# Reshaping a minibinder against a DUF3263 domain-containing protein

The site on this DUF3263 domain-containing protein from Actinomycetota posed a mixed chemical problem. Two adjacent tryptophans offered broad surfaces to bury, while a nearby helix carried a row of arginines, charged at the tip but hydrocarbon along the stem. An 80-residue helical minibinder had to accommodate both.

Target sequence: MTGGVLAYCFQKDEDQRVELTERDREILEFERSWWTVDVPKDQQIQEKFNLSVTRYHQILVELLDMPAAAIYDPLVIRRLQRQRDRRRQARLDAMAEETTTSTASTGEDK

Starting binder: SDERAIRRFSRQARRLSRSVAVLAIARGWSKEEIEDMLGAILDFIEQSARKQIEDERLLARFKRYVRRYLRSVYRYLMAQ

The two are predicted to dock like this:
């Protein structure tokens, strides 16, 4: 077994990943350029990596916080981190609006 | 309205991507830099549109439009 397979299989003795596998690098390059191809992203993920969308995004989440990933492709990592942060902020804003709207309107009518 | 928002975001996407194209040519940006900057525009526009376009079918159509437009800019830059 190559170290890369064991690393992203979340083996107990490899709980924290410190080095990028070749597939990790390919995923980062794909995140930079997937939109340049006129094929849905999920289809591209399955065809290129033979991964479920869920498994792919689990790997990606781990990569976003790895120093080695930020060193390998700082621009894509920075962009993806900003996207994650904006989604989180949007969820927090939506929850705040929902609470305010609930108290200000009779949403139960709908 | 959703239609007004779509027109606004479409103009913004075109404006931002044209600015990126001018800078990319003037500065001799690499393929990676161009992909990152146009990708950032895409992310920003789609996230902004998701907040304001209520009809999911219209949002999906808008997202396909923006992607096609940014691909055309990308292909133009790759040909330089």
């Amino acid at each position: 077994m190559t170290g890369g397979v064991l690393a992203y299989c979340f083996q107990k003795d490899e709980d924290q990943r410190v080095e990028l596998t070749e597939r990790d690098r390919e995923i980062l390059e794909f995140e930079r350029s997937w939109w340049t191809v006129d094929v849905p992203k999920d289809q591209q993920i399955q065809e290129k990596f033979n991964l479920s969308v869920t498994r792919y995004h689990q790997i990606l989440v781990e990569l976003l916080d790895m120093p080695a990933a930020a060193i390998y492709d700082p621009l894509v990592i920075r962009r993806l981190q900003r996207q994650r942060d904006r989604r989180r902020q949007a969820r927090l804003d939506a929850m705040a609006e929902e609470t305010t709207t609930s108290t200000a309107s009779t949403g139960e009518d709908k | 309205s959703d239609e007004r928002a779509i027109r606004r975001f479409s103009r913004q996407a075109r404006r931002l991507s044209r600015s990126v194209a001018v800078l990319a040519i003037a500065r001799g940006w690499s393929k990676e830099e161009i992909e990152d900057m146009l990708g950032a525009i895409l992310d920003f526009i789609e996230q902004s549109a998701r907040k304001q376009i209520e009809d999911e079918r219209l949002l999906a159509r808008f997202k396909r439009y923006v992607r096609r437009y940014l691909r055309s800019v990308y292909r133009y830059l790759m040909a330089q």

All structures and binding outcomes here were predicted by computer, not measured.

At the start, the binder's second and third helices surrounded target W35 with L38, L42, L70, R71 and Y74. Binder E35, D43 and R71 formed salt bridges to target R32, R79 and D38, respectively. Each variant was built on the best design so far and compared with it.

## E35->Q and R71->L

With E35->Q and R71->L, the modelled interface deteriorated, and the binder could not be placed reliably. The swaps removed the charges paired with target R32 and D38, along with the arginine's hydrogen bonds to the target backbone at W35 and V37. Either swap could have been responsible.

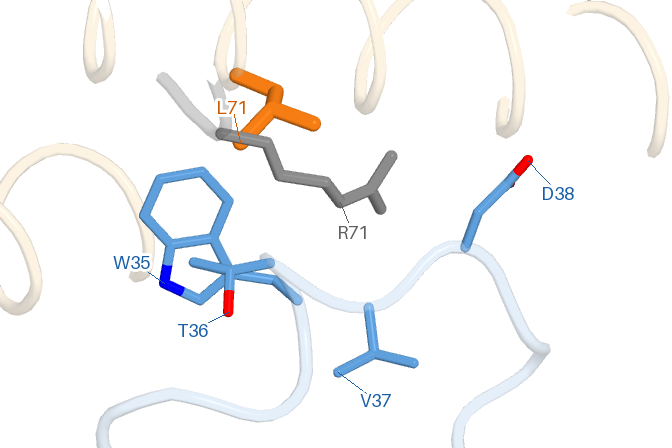
Binder R71->L beside target W35, T36, V37 and D38, with the old side chain gray, the new one orange and the target's residues blue. Throughout, dashed lines are the polar contacts of just the one model drawn; the discussion ignores those that don't recur across predictions.

## E32->D and Y74->L

Pairing E32->D with Y74->L made the modelled interface deteriorate. Binder E32 had rested against target R32, and Y74 against target W35 and T36. Smaller side chains may have fallen short, but there was no dependable structure to check.

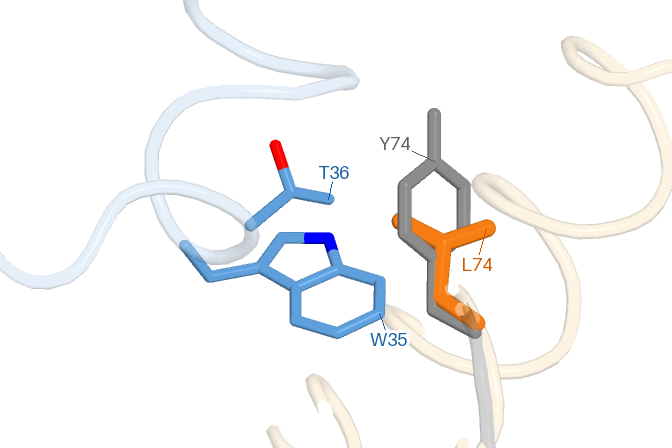
Binder Y74->L near target W35 and T36, with the variant laid onto the earlier design's pose.

## A40->W

The modelled interface deteriorated with A40->W alone. The alanine had just grazed target R79. An indole was perhaps too bulky there, although its placement remained uncertain.

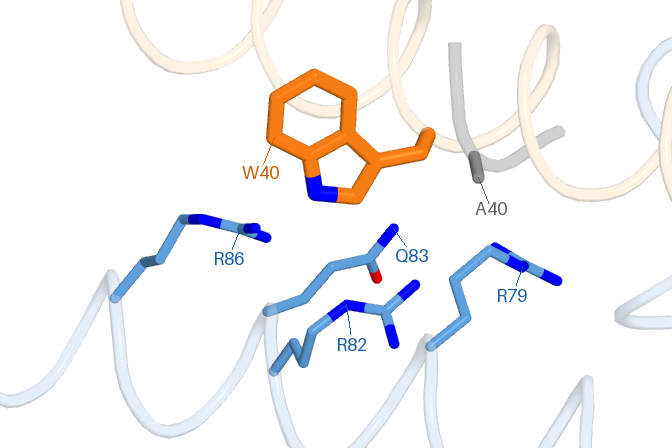
Binder A40->W among target R79, R82, Q83 and R86.

## D43->L and L70->Q

D43->L with L70->Q brought a large deterioration in the modelled interface, and no clear binding mode emerged. One swap removed the acid facing target R79; the other put a polar amide where leucine had covered target W35. Both were plausible liabilities.

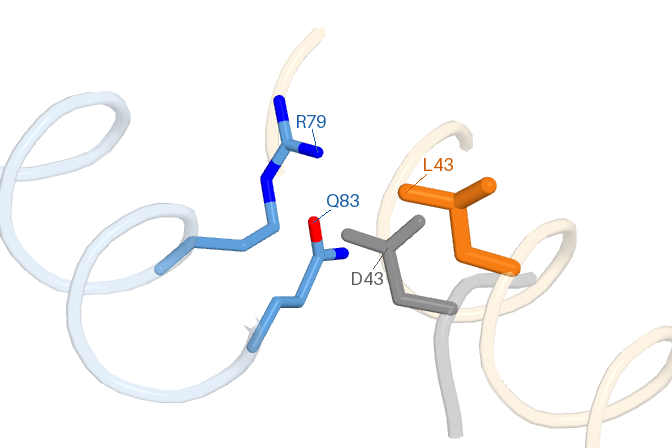
Binder D43->L beside target R79 and Q83.

## L38->E and S48->L

After L38->E and S48->L, the modelled interface deteriorated sharply, leaving the complex poorly defined. Binder S48 had no lasting target contact, whereas L38 lay against target W35. Burying a charge beside that ring was the likelier problem, though it was not tested separately.

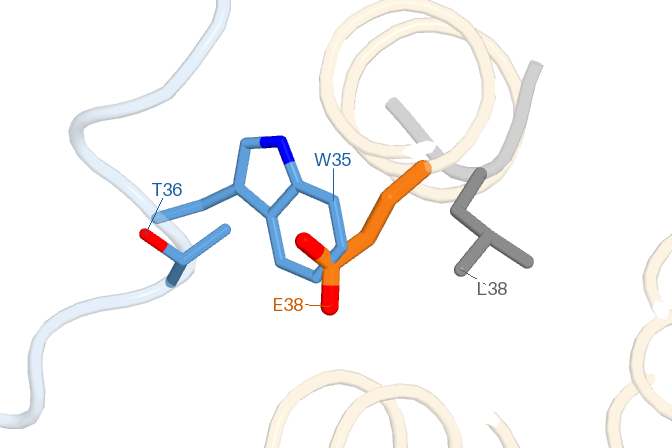
Binder L38->E near target W35 and T36, superimposed on the earlier design's pose.

## E35->H

By itself, E35->H made the modelled interface deteriorate severely. The glutamate had lain along target R32 and paired with its charge. A short, mostly neutral ring presumably fitted poorly, but its contacts could not be established.

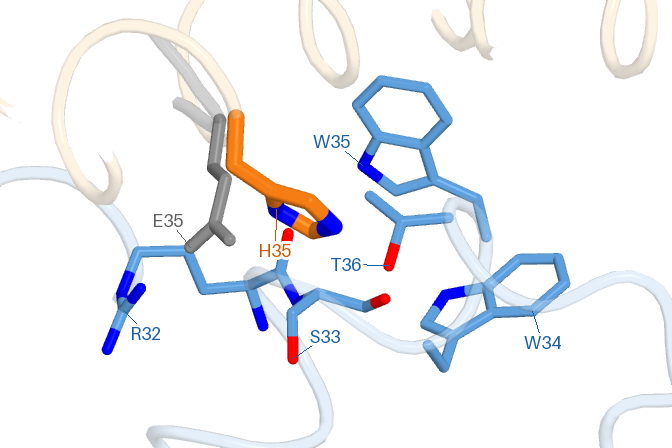
Binder E35->H near target R32 through T36, overlaid on the earlier design's pose.

## A40->E and D55->S

With A40->E and D55->S, the modelled interface improved greatly. Where alanine had only brushed target R79, binder E40 lay against it and formed salt bridges to target R82 and R86. Binder Q47 also gained a hydrogen bond to target R86. Position 55, in a binder loop, made no consistent contact before or after, so the acid among the arginines was the more plausible contributor. Both swaps were carried forward.

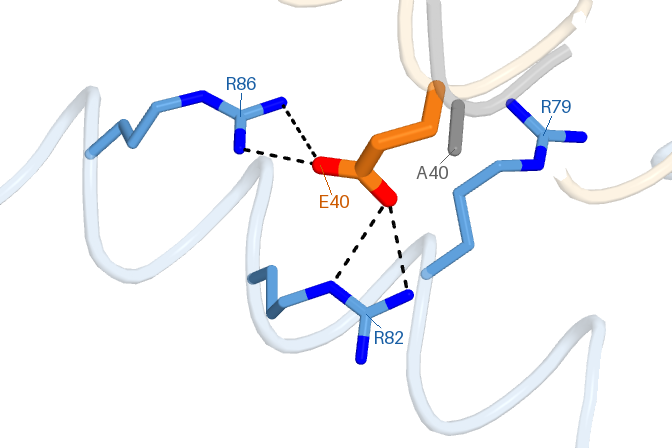
Binder A40->E among target R79, R82 and R86.

## M37->L and E40->S

The modelled interface deteriorated when M37->L accompanied E40->S. Serine only skimmed target R79 and R82, and the glutamate's salt bridges disappeared. Binder position 37 stayed out of regular contact, which pointed again to a need for reach and negative charge at position 40.

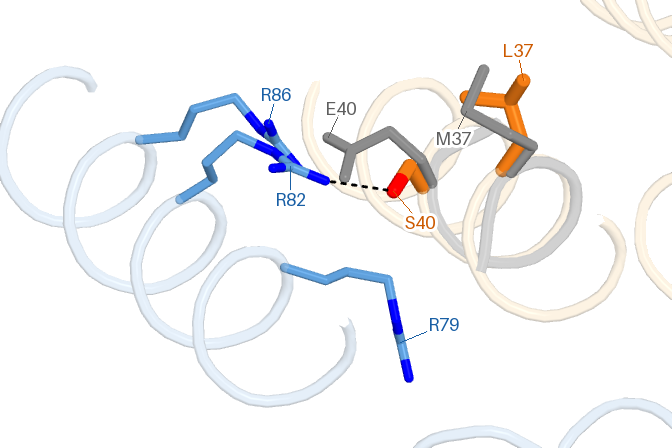
Binder E40->S and M37->L, with target R79, R82 and R86.

## F44->I

F44->I improved the modelled interface and was kept. Phenylalanine had made only glancing contact with target R86 in the best design so far; isoleucine settled against it, perhaps because a compact, branched chain better fitted the arginine's stem. Elsewhere, binder D36 gained a salt bridge to target R79, while binder Q47 lost a hydrogen bond to target R86.

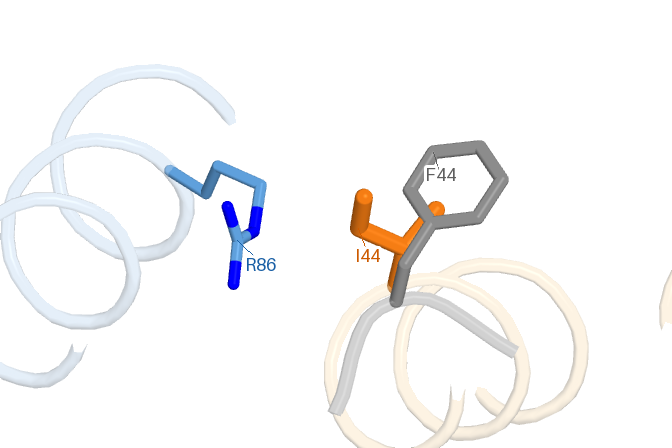
Binder F44->I beside target R86.

## E32->D and E35->S

Together, E32->D and E35->S caused the modelled interface to deteriorate greatly. Binder S35 hardly reached target R32 or W35 and lacked the glutamate's salt bridge, and binder Q47 lost its packing against target R86. Binder D32 did acquire a salt bridge to target R32, suggesting that nearby charge could not replace side-chain contact at position 35.

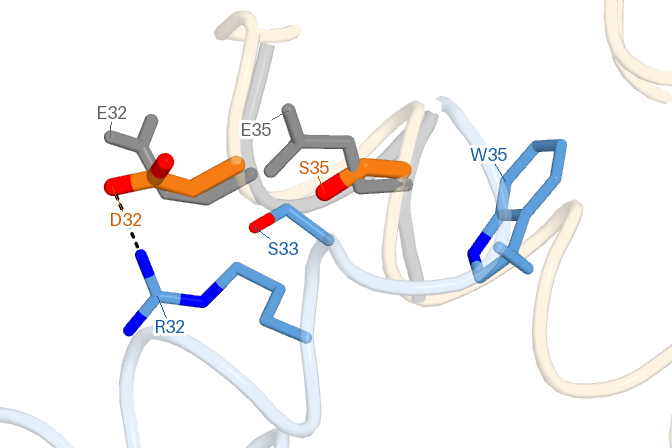
Binder E35->S and E32->D, with target R32, S33 and W35.

## E35->L and R50->A

E35->L with R50->A left the modelled interface essentially unchanged, and neither was retained. Leucine gave up the salt bridge but lay against both target R32 and W35, while binder D36 paired with that arginine. Binder R50 had only a marginal contact, with target E108, to lose.

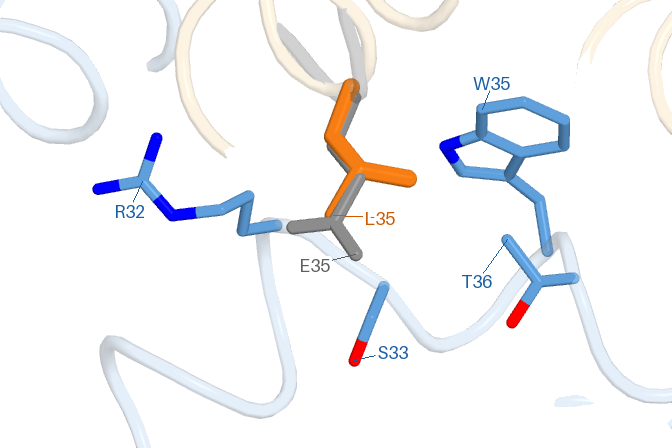
Binder E35->L beside target R32, S33, W35 and T36.

## L38->F and G39->Y

The modelled interface deteriorated steeply with L38->F and G39->Y. Binder F38 still met target W35, and tyrosine reached target W34, W35, R79 and Q83, where glycine had made scant contact. However, binder D43 lost its salt bridge to target R79 and hydrogen bond to Q83, and binder Q47 lost its bond to the target's R86 backbone. The added bulk probably displaced these polar partners.

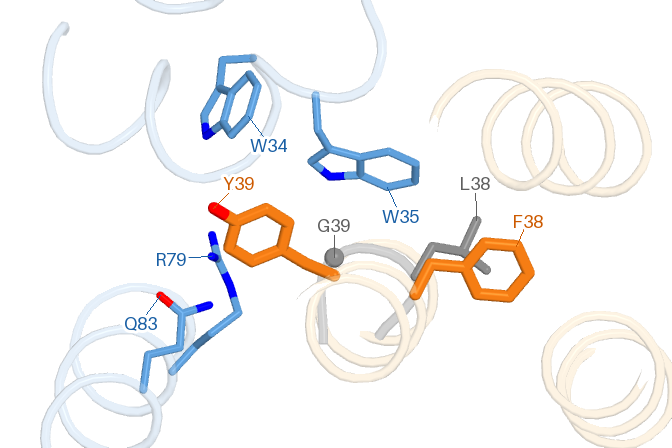
Binder G39->Y and L38->F, with target W34, W35, R79 and Q83.

## E32->S and R75->I

Following E32->S and R75->I, the modelled interface deteriorated. Serine kept contact with target R32 and added a hydrogen bond, while binder position 75 stayed clear of the target. Binder R71 lost its packing against target W35 but bonded to the T36 backbone, and binder R68 paired with target D38. These mixed changes did not clearly explain the result.

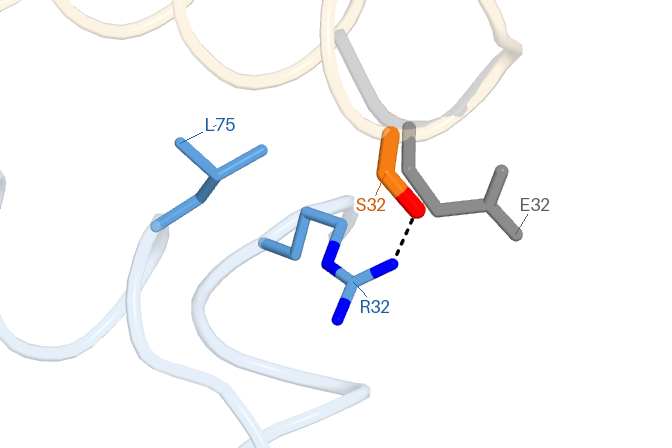
Binder E32->S near target R32 and L75.

## L42->R

The single swap L42->R produced a large deterioration in the modelled interface. Arginine touched target W34 and W35, just as leucine had. The cost probably came from confining a charged group in hydrophobic surroundings, on a site already rich in positive charge.

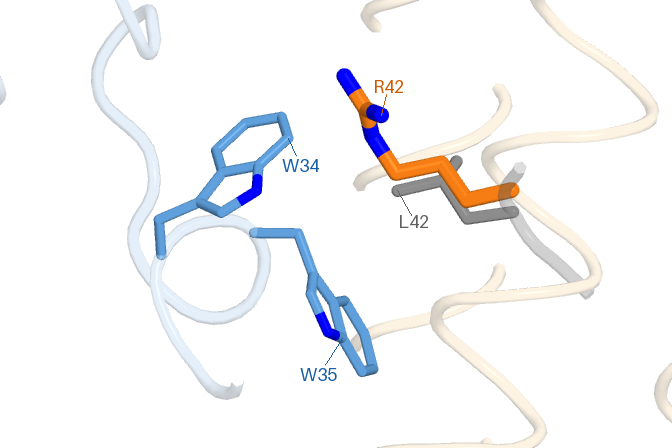
Binder L42->R beside target W34 and W35.

## E35->L

With E35->L alone, the modelled interface held about level, so glutamate stayed. Leucine again kept contact with target R32 and exchanged the salt bridge for contact with target W35. Hydrophobic packing apparently compensated for the charge in a way that histidine and serine had not.

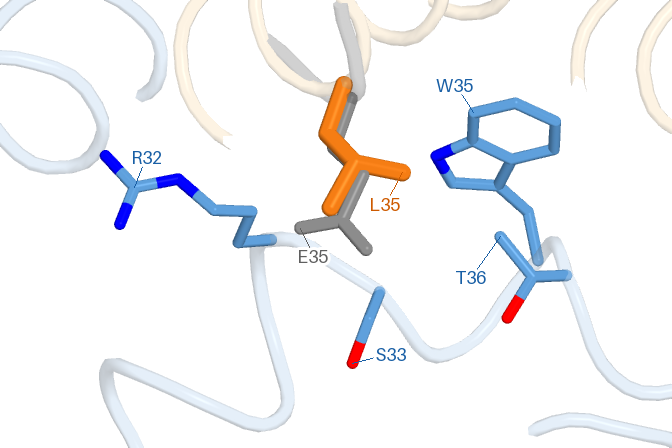
Binder E35->L with target R32, S33, W35 and T36.

## D36->N and M37->A

The modelled interface improved with D36->N and M37->A, and both entered the best design so far. Asparagine surrendered the salt bridge to target R79 but extended its contacts from target L75 and R79 to R32 and V76. A neutral amide may have been easier to bury on that partly hydrophobic patch. Binder E35 gained a backbone hydrogen bond to target W35, while binder D43 lost its hydrogen bond to target Q83. Binder A37 made no stable contact, though an indirect contribution remained possible.

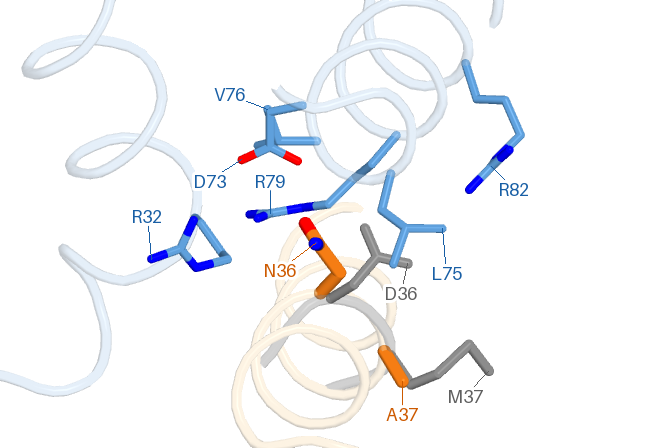
Binder D36->N and M37->A, with target R32, L75, V76 and R79.

## Q47->Y

Q47->Y made little difference to the modelled interface and was not kept. Glutamine had contacted target R86 and R87 and bonded to the R86 backbone; tyrosine lay against target R86 and A90. Binder E35, N36 and D43 also shed contacts, possibly offsetting whatever the ring added.

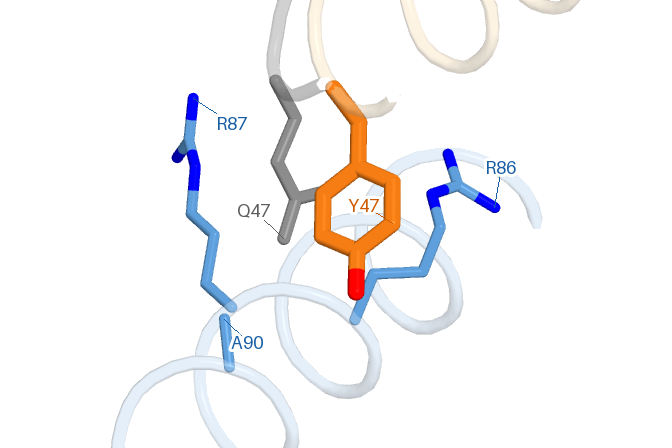
Binder Q47->Y near target R86, R87 and A90.

## L38->W and G39->F

Under L38->W and G39->F, the modelled interface deteriorated drastically. Binder L38 had leaned on target W35, with G39 just within reach of target W35 and R79. No trustworthy arrangement emerged, but crowding would fit both this result and the earlier aromatic pair.

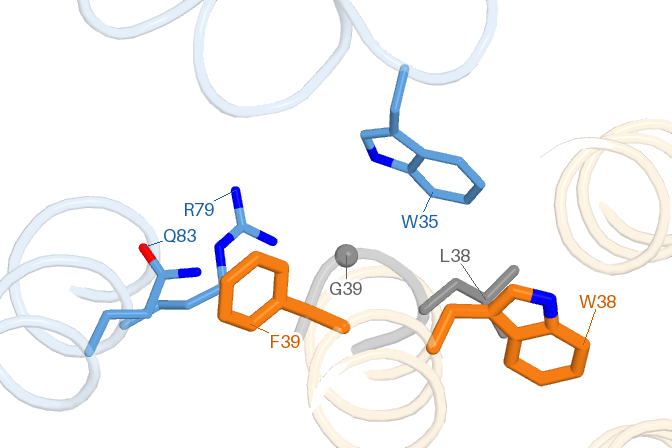
Binder G39->F and L38->W, with target W35, R79 and Q83.

## N36->I and D43->T

Combining N36->I and D43->T made the modelled interface deteriorate greatly. Isoleucine retained contact with target R32, L75 and V76, and threonine with target Q83, but neither still engaged target R79. Binder L42, I44 and Q47 lost contacts too. Losing the D43 salt bridge was a likely cause, though the swaps were not separated.

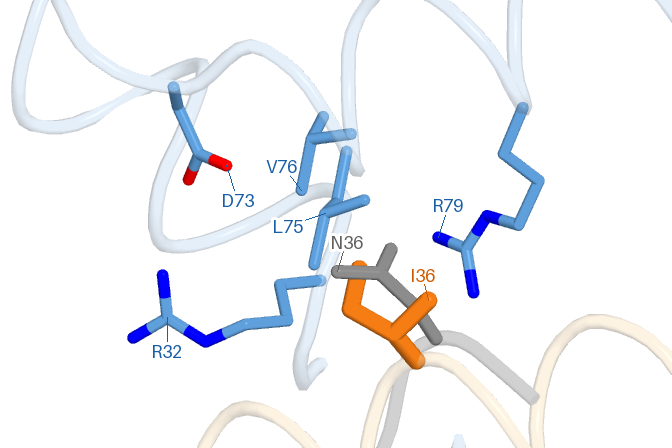
Binder N36->I among target R32, D73, L75, V76 and R79.

## The final design and the target's preferences

The best design overall carried D36->N, M37->A, A40->E, F44->I and D55->S. Its modelled interface was confidently predicted and greatly improved over the start.

Final binder: SDERAIRRFSRQARRLSRSVAVLAIARGWSKEEIENALGEILDIIEQSARKQIESERLLARFKRYVRRYLRSVYRYLMAQ

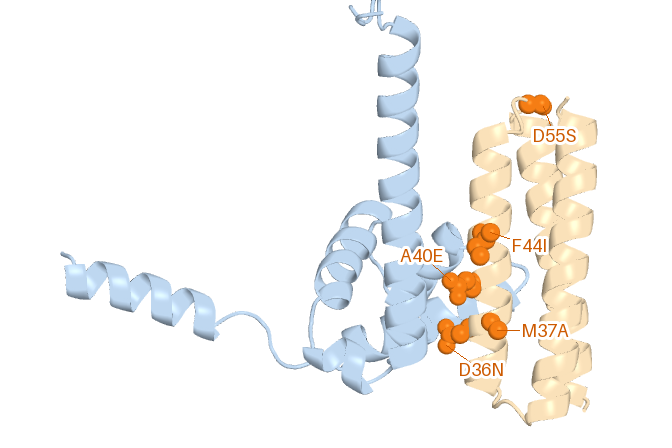
The final complex, with the target pale blue, the binder pale orange and side chains that differ from the start as orange spheres.

Around target W34 and W35, the predictions favored a hydrophobic cradle of binder L38, L42, L70 and Y74. Binder R67 flanked target W34, and binder R71 held the target backbone and D38. Along the target's arginine helix, they favored acids: binder E40 facing target R82 and R86, and binder D43 facing target R79. Compact binder I44 suited target R86, and neutral binder N36 appeared to suit target L75 and V76. Binder position 35 accepted glutamate or leucine, and position 47 glutamine or tyrosine.

The predictions disfavored arginine at binder position 42, histidine at 35 and tryptophan at 40. Paired swaps also argued, less directly, against charged or polar replacements for the cradle's leucines, removal of the acids at 40 and 43, and aromatic bulk at 38 and 39, where leucine and glycine seemed to leave room for the neighboring polar contacts.